# A helical minibinder against 2-hydroxychromene-2-carboxylate isomerase

The starting design was a 93-residue minibinder set against 2-hydroxychromene-2-carboxylate isomerase from Pseudomonas sp. Every structure and effect described here was computed rather than measured.

Target sequence: MLLCRLLFLECLIVIVDFYFDFLSPFSYLANHRLSKLAQDYGFSIRYYAIDLARVKIAIGNVGPSNRDLIVKLDYLKVDLQRWAELYEIPLVFPANYNSRRMNTGLYYSGAMAQTGAYVNVVFNAVWGDGIAPDLESLPALVSEKLGWDRSAFEDFISSDAATERYDEQTHAAIERKVFGVPTMFLGDEMWWGNDRLFMLENAVGGAPVNGE

Starting design: SELYRRYLAALERLSDERFEELARAAQDIWYVMFIDGDGDMDDAARAQDYFSRSSDAPDSDGALRRRYVAEALAVMARNNQEAVDYFVDEFTS

The predicted pose of the binder on its target:
């Protein structure tokens, strides 16, 4: 088996864990940068779609004050467009932020061995093209792009099994002390935010994995 | 509630096109209030439920759609009334 010999006989595979919610524009930006880093440095990405609302409840709804939210919204739009311009990708705000169904779809993509492709297709639809993540026809569009049986995918994301797997991943993320998205792990090292990916880059690029 | 009735009265004065613009823009207020802010996530879920009910209502029932959006705005105002008042005023002034 030319794959990485999963029993660590010659383990040179670096794995980065990526926690996200499709409602997050910063997760969209991070996915783009992280995918390029994975290609450039030869590491693999493990994807975790999690329920950010449940994460925020678990940490007590901690966040910046709502007092100046109109001014902050104006800045957020400018800030996100600057990042998108830097990355040379589009960024269009979706019509809503109801991401649950698309988040649960990650588990179907895992069974199909297409997690990275799924994450890219959905983020590009939602934040690249501004498509509502709960659009009734979105599962059909996703299935067409990935070569899936549409009714099988639609049945899965409506199923109790999908909900249970999503809730388990969200719970596991909370137990791992994930408090926001995007969050990335290299081993036990955590970075939170798209703007921390240059630090992750230094970690994967500055230390030879097999030199330990 | 008093906020619901006030917001509904404001939305009833809007053309259908202006109402749709307000409803879309309210999603971004929701995002900063709850996702990028410290708003109550139970209220976040309730407001999104009302927005979804508005979207699911028949296009020909503009009154029902406005009632649902007014409910969502009233829920959001529990977390920051000043911002919601300012937002609604920008669309109706």
């Amino acid at each position: 088996m030319l794959l990485c010999r999963l029993l660590f006989l010659e383990c040179l595979i670096v794995i980065v864990d990526f926690y996200f919610d499709f409602l997050s524009p910063f997760s969209y930006l991070a996915n783009h940068r992280l995918s390029k880093l994975a290609q450039d440095y030869g590491f693999s990405i493990r994807y975790y779609a999690i329920d950010l609302a449940r994460v925020k409840i678990a940490i007590g709804n901690v966040g910046p004050s709502n007092r100046d939210l109109i001014v902050k919204l104006d800045y957020l739009k400018v800030d996100l467009q600057r990042w998108a311009e830097l990355y040379e990708i589009p960024l269009v705000f979706p019509a809503n932020y109801n991401s649950r169904r698309m988040n649960t779809g990650l588990y179907y993509s895992g069974a199909m061995a297409q997690t990275g492709a799924y994450v890219n297709v959905v983020f590009n639809a939602v934040w690249g093209d501004g498509i509502a993540p709960d659009l009734e026809s979105l599962p059909a569009l996703v299935s067409e792009k990935l070569g899936w049986d549409r009714s099988a995918f639609e049945d899965f994301i409506s199923s109790d099994a999908a909900t249970e797997r999503y809730d388990e991943q969200t719970h596991a993320a909370i137990e791992r002390k994930v408090f926001g998205v995007p969050t990335m792990f290299l081993g036990d090292e955590m970075w939170w935010g798209n703007d921390r990916l240059f630090m992750l880059e230094n970690a994967v690029g500055g230390a030879p994995v097999n030199g330990e | 509630s008093e906020l619901y009735r006030r917001y509904l009265a404001a939305l009833e004065r809007l053309s259908d096109e202006r109402f749709e613009e307000l409803a879309r823009a309210a999603q971004d207020i929701w995002y900063v209030m709850f996702i990028d802010g410290d708003g109550d996530m139970d209220d976040a879920a309730r407001a999104q439920d009302y927005f979804s009910r508005s979207s699911d209502a028949p296009d020909s029932d503009g009154a029902l759609r406005r009632r649902y959006v007014a409910e969502a705005l009233a829920v959001m105002a529990r977390n920051n009334q000043e911002a919601v008042d300012y937002f609604v005023d920008e669309f109706t002034s």

Helix 2 of the binder formed most of the interface. Its Gln27, Trp30 and Tyr31 gathered around target Tyr97, while its Asp28, Ile29 and Val32 faced the helical stretch bearing target Leu69, Leu73 and Lys77. In the following loop, binder Asp38 hydrogen-bonded to target Pro64 and Asn66. Each candidate was compared with the baseline, the best design up to that point.

## 1. V32L and D38M

With V32L and D38M in place, the binder was predicted to fall far short of the starting design, which remained the baseline. Binder Leu32 added contact with target Leu76, but Met38 lost the aspartate's hydrogen bonds to target Pro64 and Asn66, bonding instead to the Gly63 backbone. The loss of polar anchoring may have outweighed the extra packing.

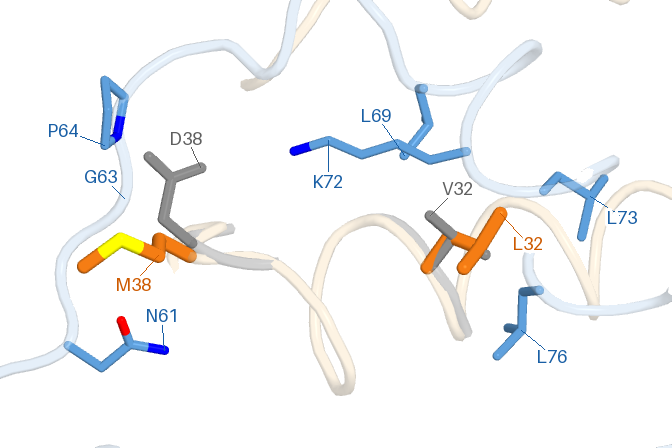
D38M and V32L near target Gly63, Pro64, Leu69, Leu73 and Leu76, with old side chains gray, new ones orange and target residues blue. Only one of the repeated predictions is pictured each time, with dashes for its possible hydrogen bonds; a bond that most other predictions lack is treated as absent in the text.

## 2. D28F and D36M

With D28F and D36M, the binder's predicted hold on the target tightened. Binder Asp28 had formed a salt bridge with target Lys77 and a hydrogen bond to Tyr97. The phenylalanine gave these up and settled among target Leu73, Lys77, Leu80 and Phe93. Binder Met36 reached target Phe26 and Leu76, where Asp36 had only grazed the surface. This largely nonpolar region probably suited hydrophobic groups better than carboxylates, which are costly to strip of water. Both edits entered the baseline.

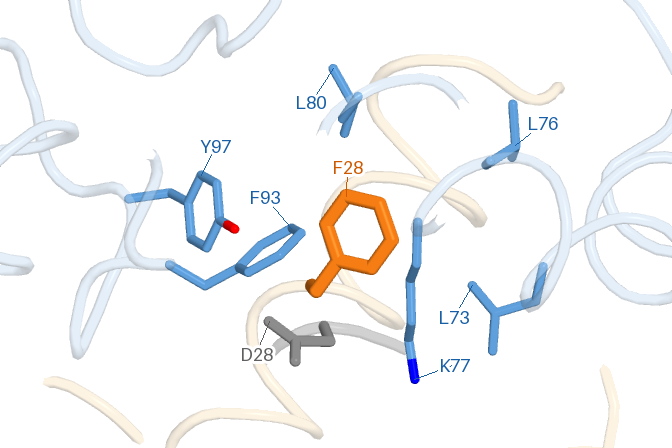
D28F among target Leu73, Leu76, Lys77, Leu80, Phe93 and Tyr97.

## 3. F28K and S55Q

Compared with the baseline, F28K and S55Q produced looser predicted binding. Binder Lys28 still touched target Leu73 and Phe93, but lost Leu80 and brought a positive charge close to target Lys77. Repulsion and poorer packing plausibly cost more than binder Gln55 gained by hydrogen-bonding to target Asn96. Neither edit was kept.

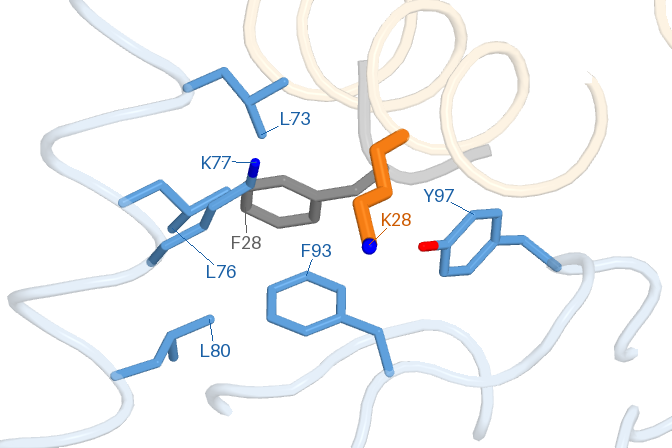
F28K beside target Leu73, Lys77, Leu80 and Phe93.

## 4. I29F and D38Y

Carrying I29F and D38Y, the binder was predicted to underperform the baseline by a wide margin. Binder residue 29 exchanged target Leu73 for Ile70. Binder Tyr38 lay against target Pro64 and Ser65 but lacked the aspartate's hydrogen bonds to Pro64 and Asn66, suggesting that a bulky ring was a poor substitute for a compact acceptor. The baseline stood.

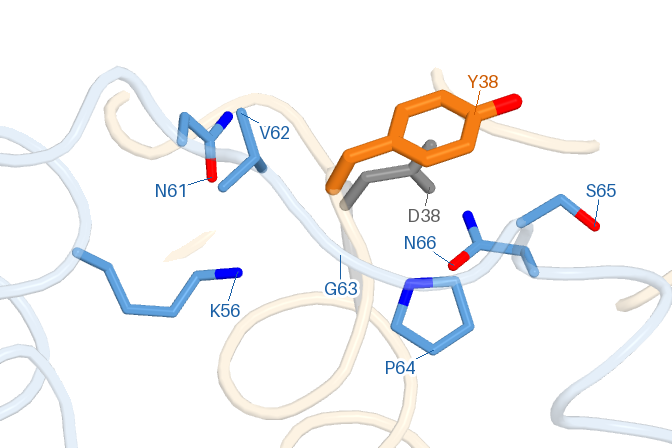
D38Y beside target Asn61, Pro64, Ser65 and Asn66.

## 5. F28T and D38Q

With F28T and D38Q, the modelled hold probably loosened. Binder Thr28 kept target Phe93 and hydrogen-bonded to Tyr97, but no longer covered Leu73, Lys77 or Leu80. Binder Gln38 preserved the backbone bond to target Pro64 and added one to Gly63, while losing those to Asn66. Either change could have been costly, and both were set aside.

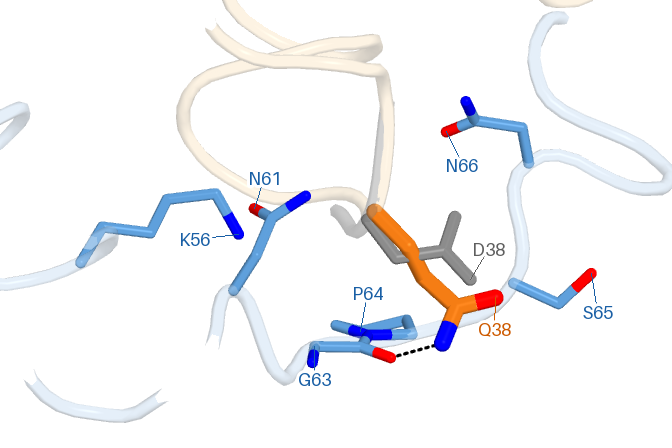
D38Q alongside target Asn61, Gly63, Pro64, Ser65 and Asn66.

## 6. Q48Y and N80Y

Q48Y and N80Y produced far looser predicted binding than the baseline, which was retained. Binder Gln48 had hydrogen-bonded to target Asn98, and binder Asn80 to target Arg67. The candidate could not be placed reliably on the target, so there were no new contacts to explain the decline.

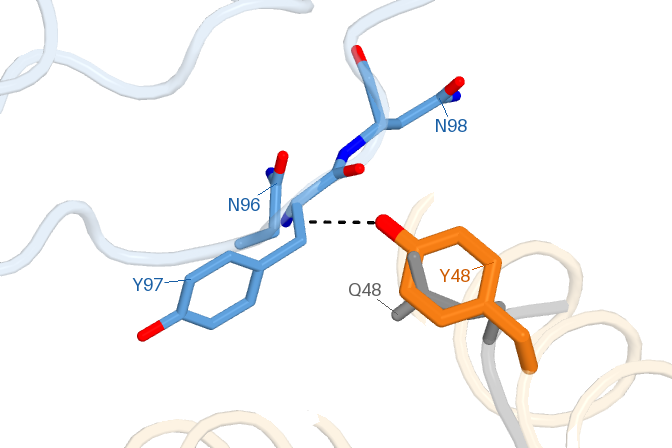
Q48Y with target Asn96, Tyr97 and Asn98.

## 7. Q27D and D38L

With Q27D and D38L in place, the binder was expected to bind far more weakly than the baseline. Binder Gln27 had rested on target Ala95, Asn96 and Tyr97, a loop that the aspartate scarcely reached. The binder shifted, and its Leu38 left target Pro64 and Asn66 for Lys72, Leu73 and Leu76. The polar bonds of binder Asp38 may therefore have helped to set the pose. Both edits were dropped.

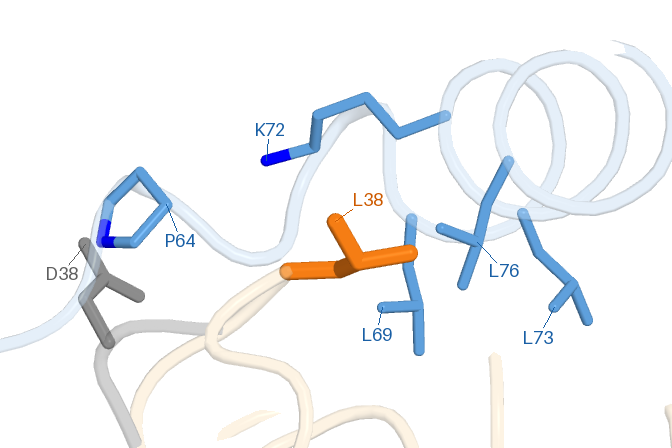
D38L near target Pro64, Lys72, Leu73 and Leu76, with the old binder superimposed on the new pose.

## 8. D56N and F87V

With D56N and F87V, the computed hold grew tighter. Binder Asp56 had made no lasting contact, whereas Asn56 hydrogen-bonded to target Asp134, as did binder Ser52. An amide can donate a hydrogen bond to a carboxylate that an aspartate would repel, which offered a likely explanation. Binder residue 87 had no stable target contact in either form, though an indirect contribution remained possible. Both edits were carried forward.

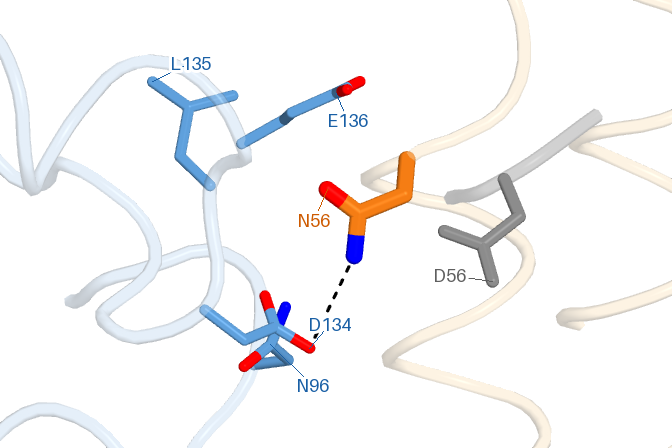
D56N facing target Asn96, Asp134, Leu135 and Glu136.

## 9. N56L and N79L

Relative to the new baseline, N56L and N79L gave weaker predicted binding. Binder Leu56 had no side-chain donor, and the bond to target Asp134 disappeared. Binder Leu79 made fuller contact with target Asn66, apparently too little to compensate. The baseline was unchanged.

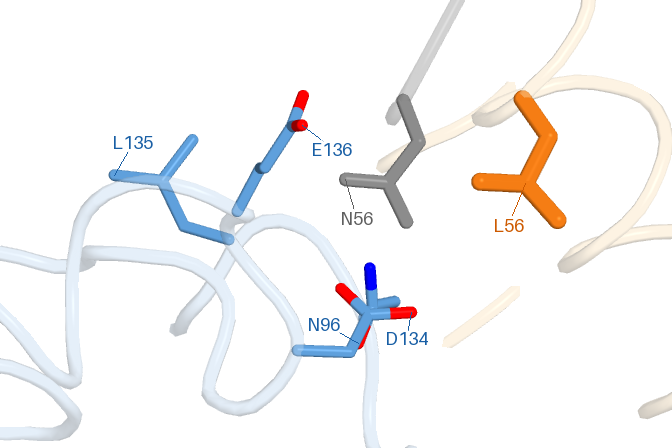
N56L near target Asn96, Asp134, Leu135 and Glu136.

## 10. R6E and N79S

With R6E and N79S in place, the binder was predicted roughly to match the baseline. Binder residue 6 made no persistent target contact with either charge, and binder Ser79, like the asparagine before it, only brushed target Asn66. Both positions seemed peripheral, and neither edit was adopted.

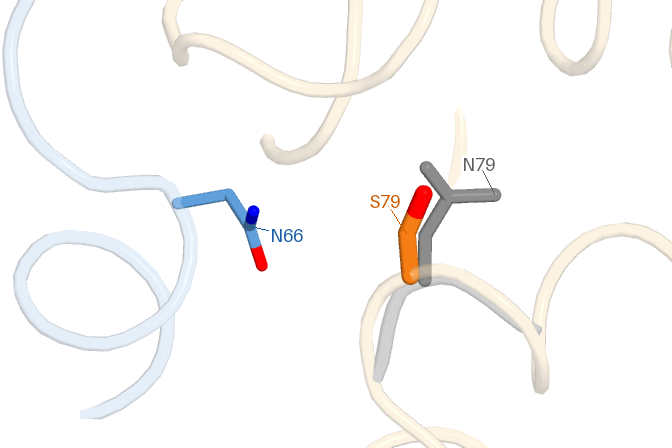
N79S next to target Asn66.

## 11. R24N and F51N

With R24N and F51N, the predicted hold was essentially unchanged. Binder Arg24 had hydrogen-bonded to the target backbone at Phe93 and Gly130, and Asn24 did so at Phe93 and Pro94, suggesting that a neutral donor could serve. Binder residue 51 only skimmed target Asn96 before and after. The baseline was kept.

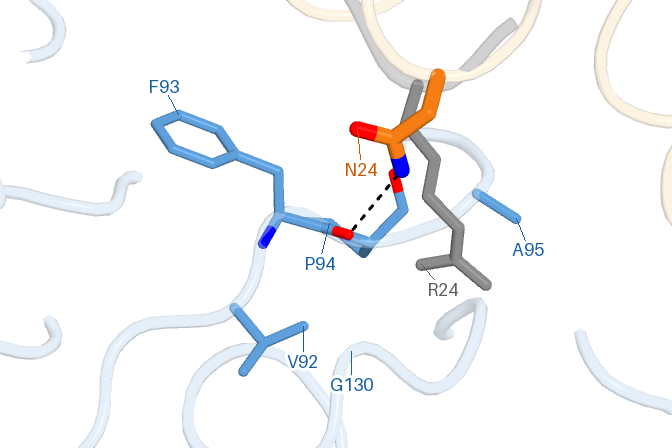
R24N beside target Phe93, Pro94, Ala95 and Gly130.

## 12. Q27A and R65K

Against the baseline, Q27A and R65K produced tighter predicted binding. Binder Ala27 kept contact with target Tyr97 and exchanged Asn96 for Ala95. Elsewhere, binder Phe51 met target Asn96, and binder Ile35 gained contact with target Ala53 and a backbone hydrogen bond to Lys56. The small, helix-favoring alanine may have let helix 2 seat better. Binder residue 65 made no consistent target contact, but its effect was not isolated. Both edits joined the baseline.

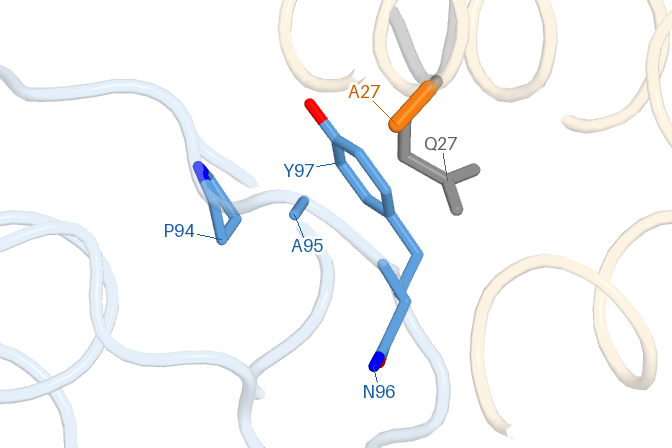
Q27A against target Pro94, Ala95, Asn96 and Tyr97.

## 13. Y31I and G39Q

Bearing Y31I and G39Q, the binder was predicted to underperform the baseline. Binder Ile31 retained target Leu23 and Tyr97 but lost Pro25, while Gln39 preserved the glycine's backbone bond to target Asn61. Although binder Phe34 gained packing, Phe28 came away from target Leu73, Leu76 and Leu80. The tyrosine ring may have helped to position the whole helix. Neither edit was retained.

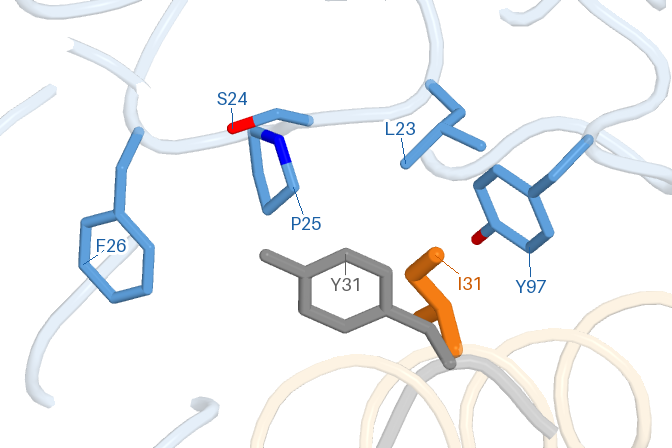
Y31I among target Leu23, Pro25, Phe26 and Tyr97.

## 14. G37Q and D38S

With G37Q and D38S, the modelled hold stayed about the same. Binder Ser38 kept the backbone bond to target Pro64 but lost the link to Asn66. Binder Gln37, however, spread over target Pro64, Ser65 and Leu69 and hydrogen-bonded to Asn66, perhaps taking over part of the aspartate's role. The baseline stayed in place.

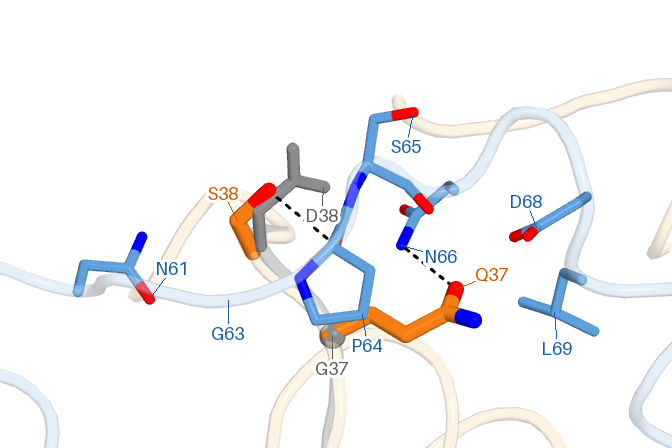
G37Q and D38S beside target Asn61, Pro64, Ser65, Asn66 and Leu69.

## The resulting design and the target's preferences

Candidate 12 was the best overall, carrying D28F, D36M, D56N, F87V, Q27A and R65K. Its interface was confidently modelled, and its predicted binding was far better than that of the starting design.

Final design: SELYRRYLAALERLSDERFEELARAAAFIWYVMFIMGDGDMDDAARAQDYFSRSSNAPDSDGALKRRYVAEALAVMARNNQEAVDYVVDEFTS

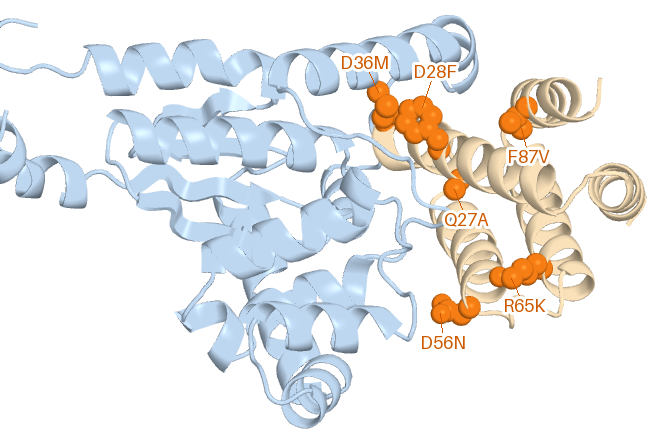
The whole final complex, with the target pale blue, the binder pale orange and side chains that differ from the start as orange spheres.

Because the edits came in pairs, preferences at single positions remained inferences. The predictions favored a hydrophobic face on binder helix 2: a large nonpolar ring at 28 against target Leu73, Leu76, Leu80 and Phe93, methionine at 36 against target Leu76, and tyrosine at 31 with a small residue at 27 beside target Tyr97.

Around that face they favored hydrogen bonds. These came from a donor at binder position 24 for the target backbone near Phe93, a neutral amide at 56 for target Asp134, and a compact polar residue at 38 for target Pro64, with the link to target Asn66 supplied from binder position 37 or 38.

In the binder, the predictions weighed against charged residues and probably small ones at 28, aspartate at 27 or 36, isoleucine at 31, aspartate or leucine at 56, and the pair of tyrosines at 48 and 80. Most consistently, they disfavored designs with a bulky hydrophobic side chain at 38.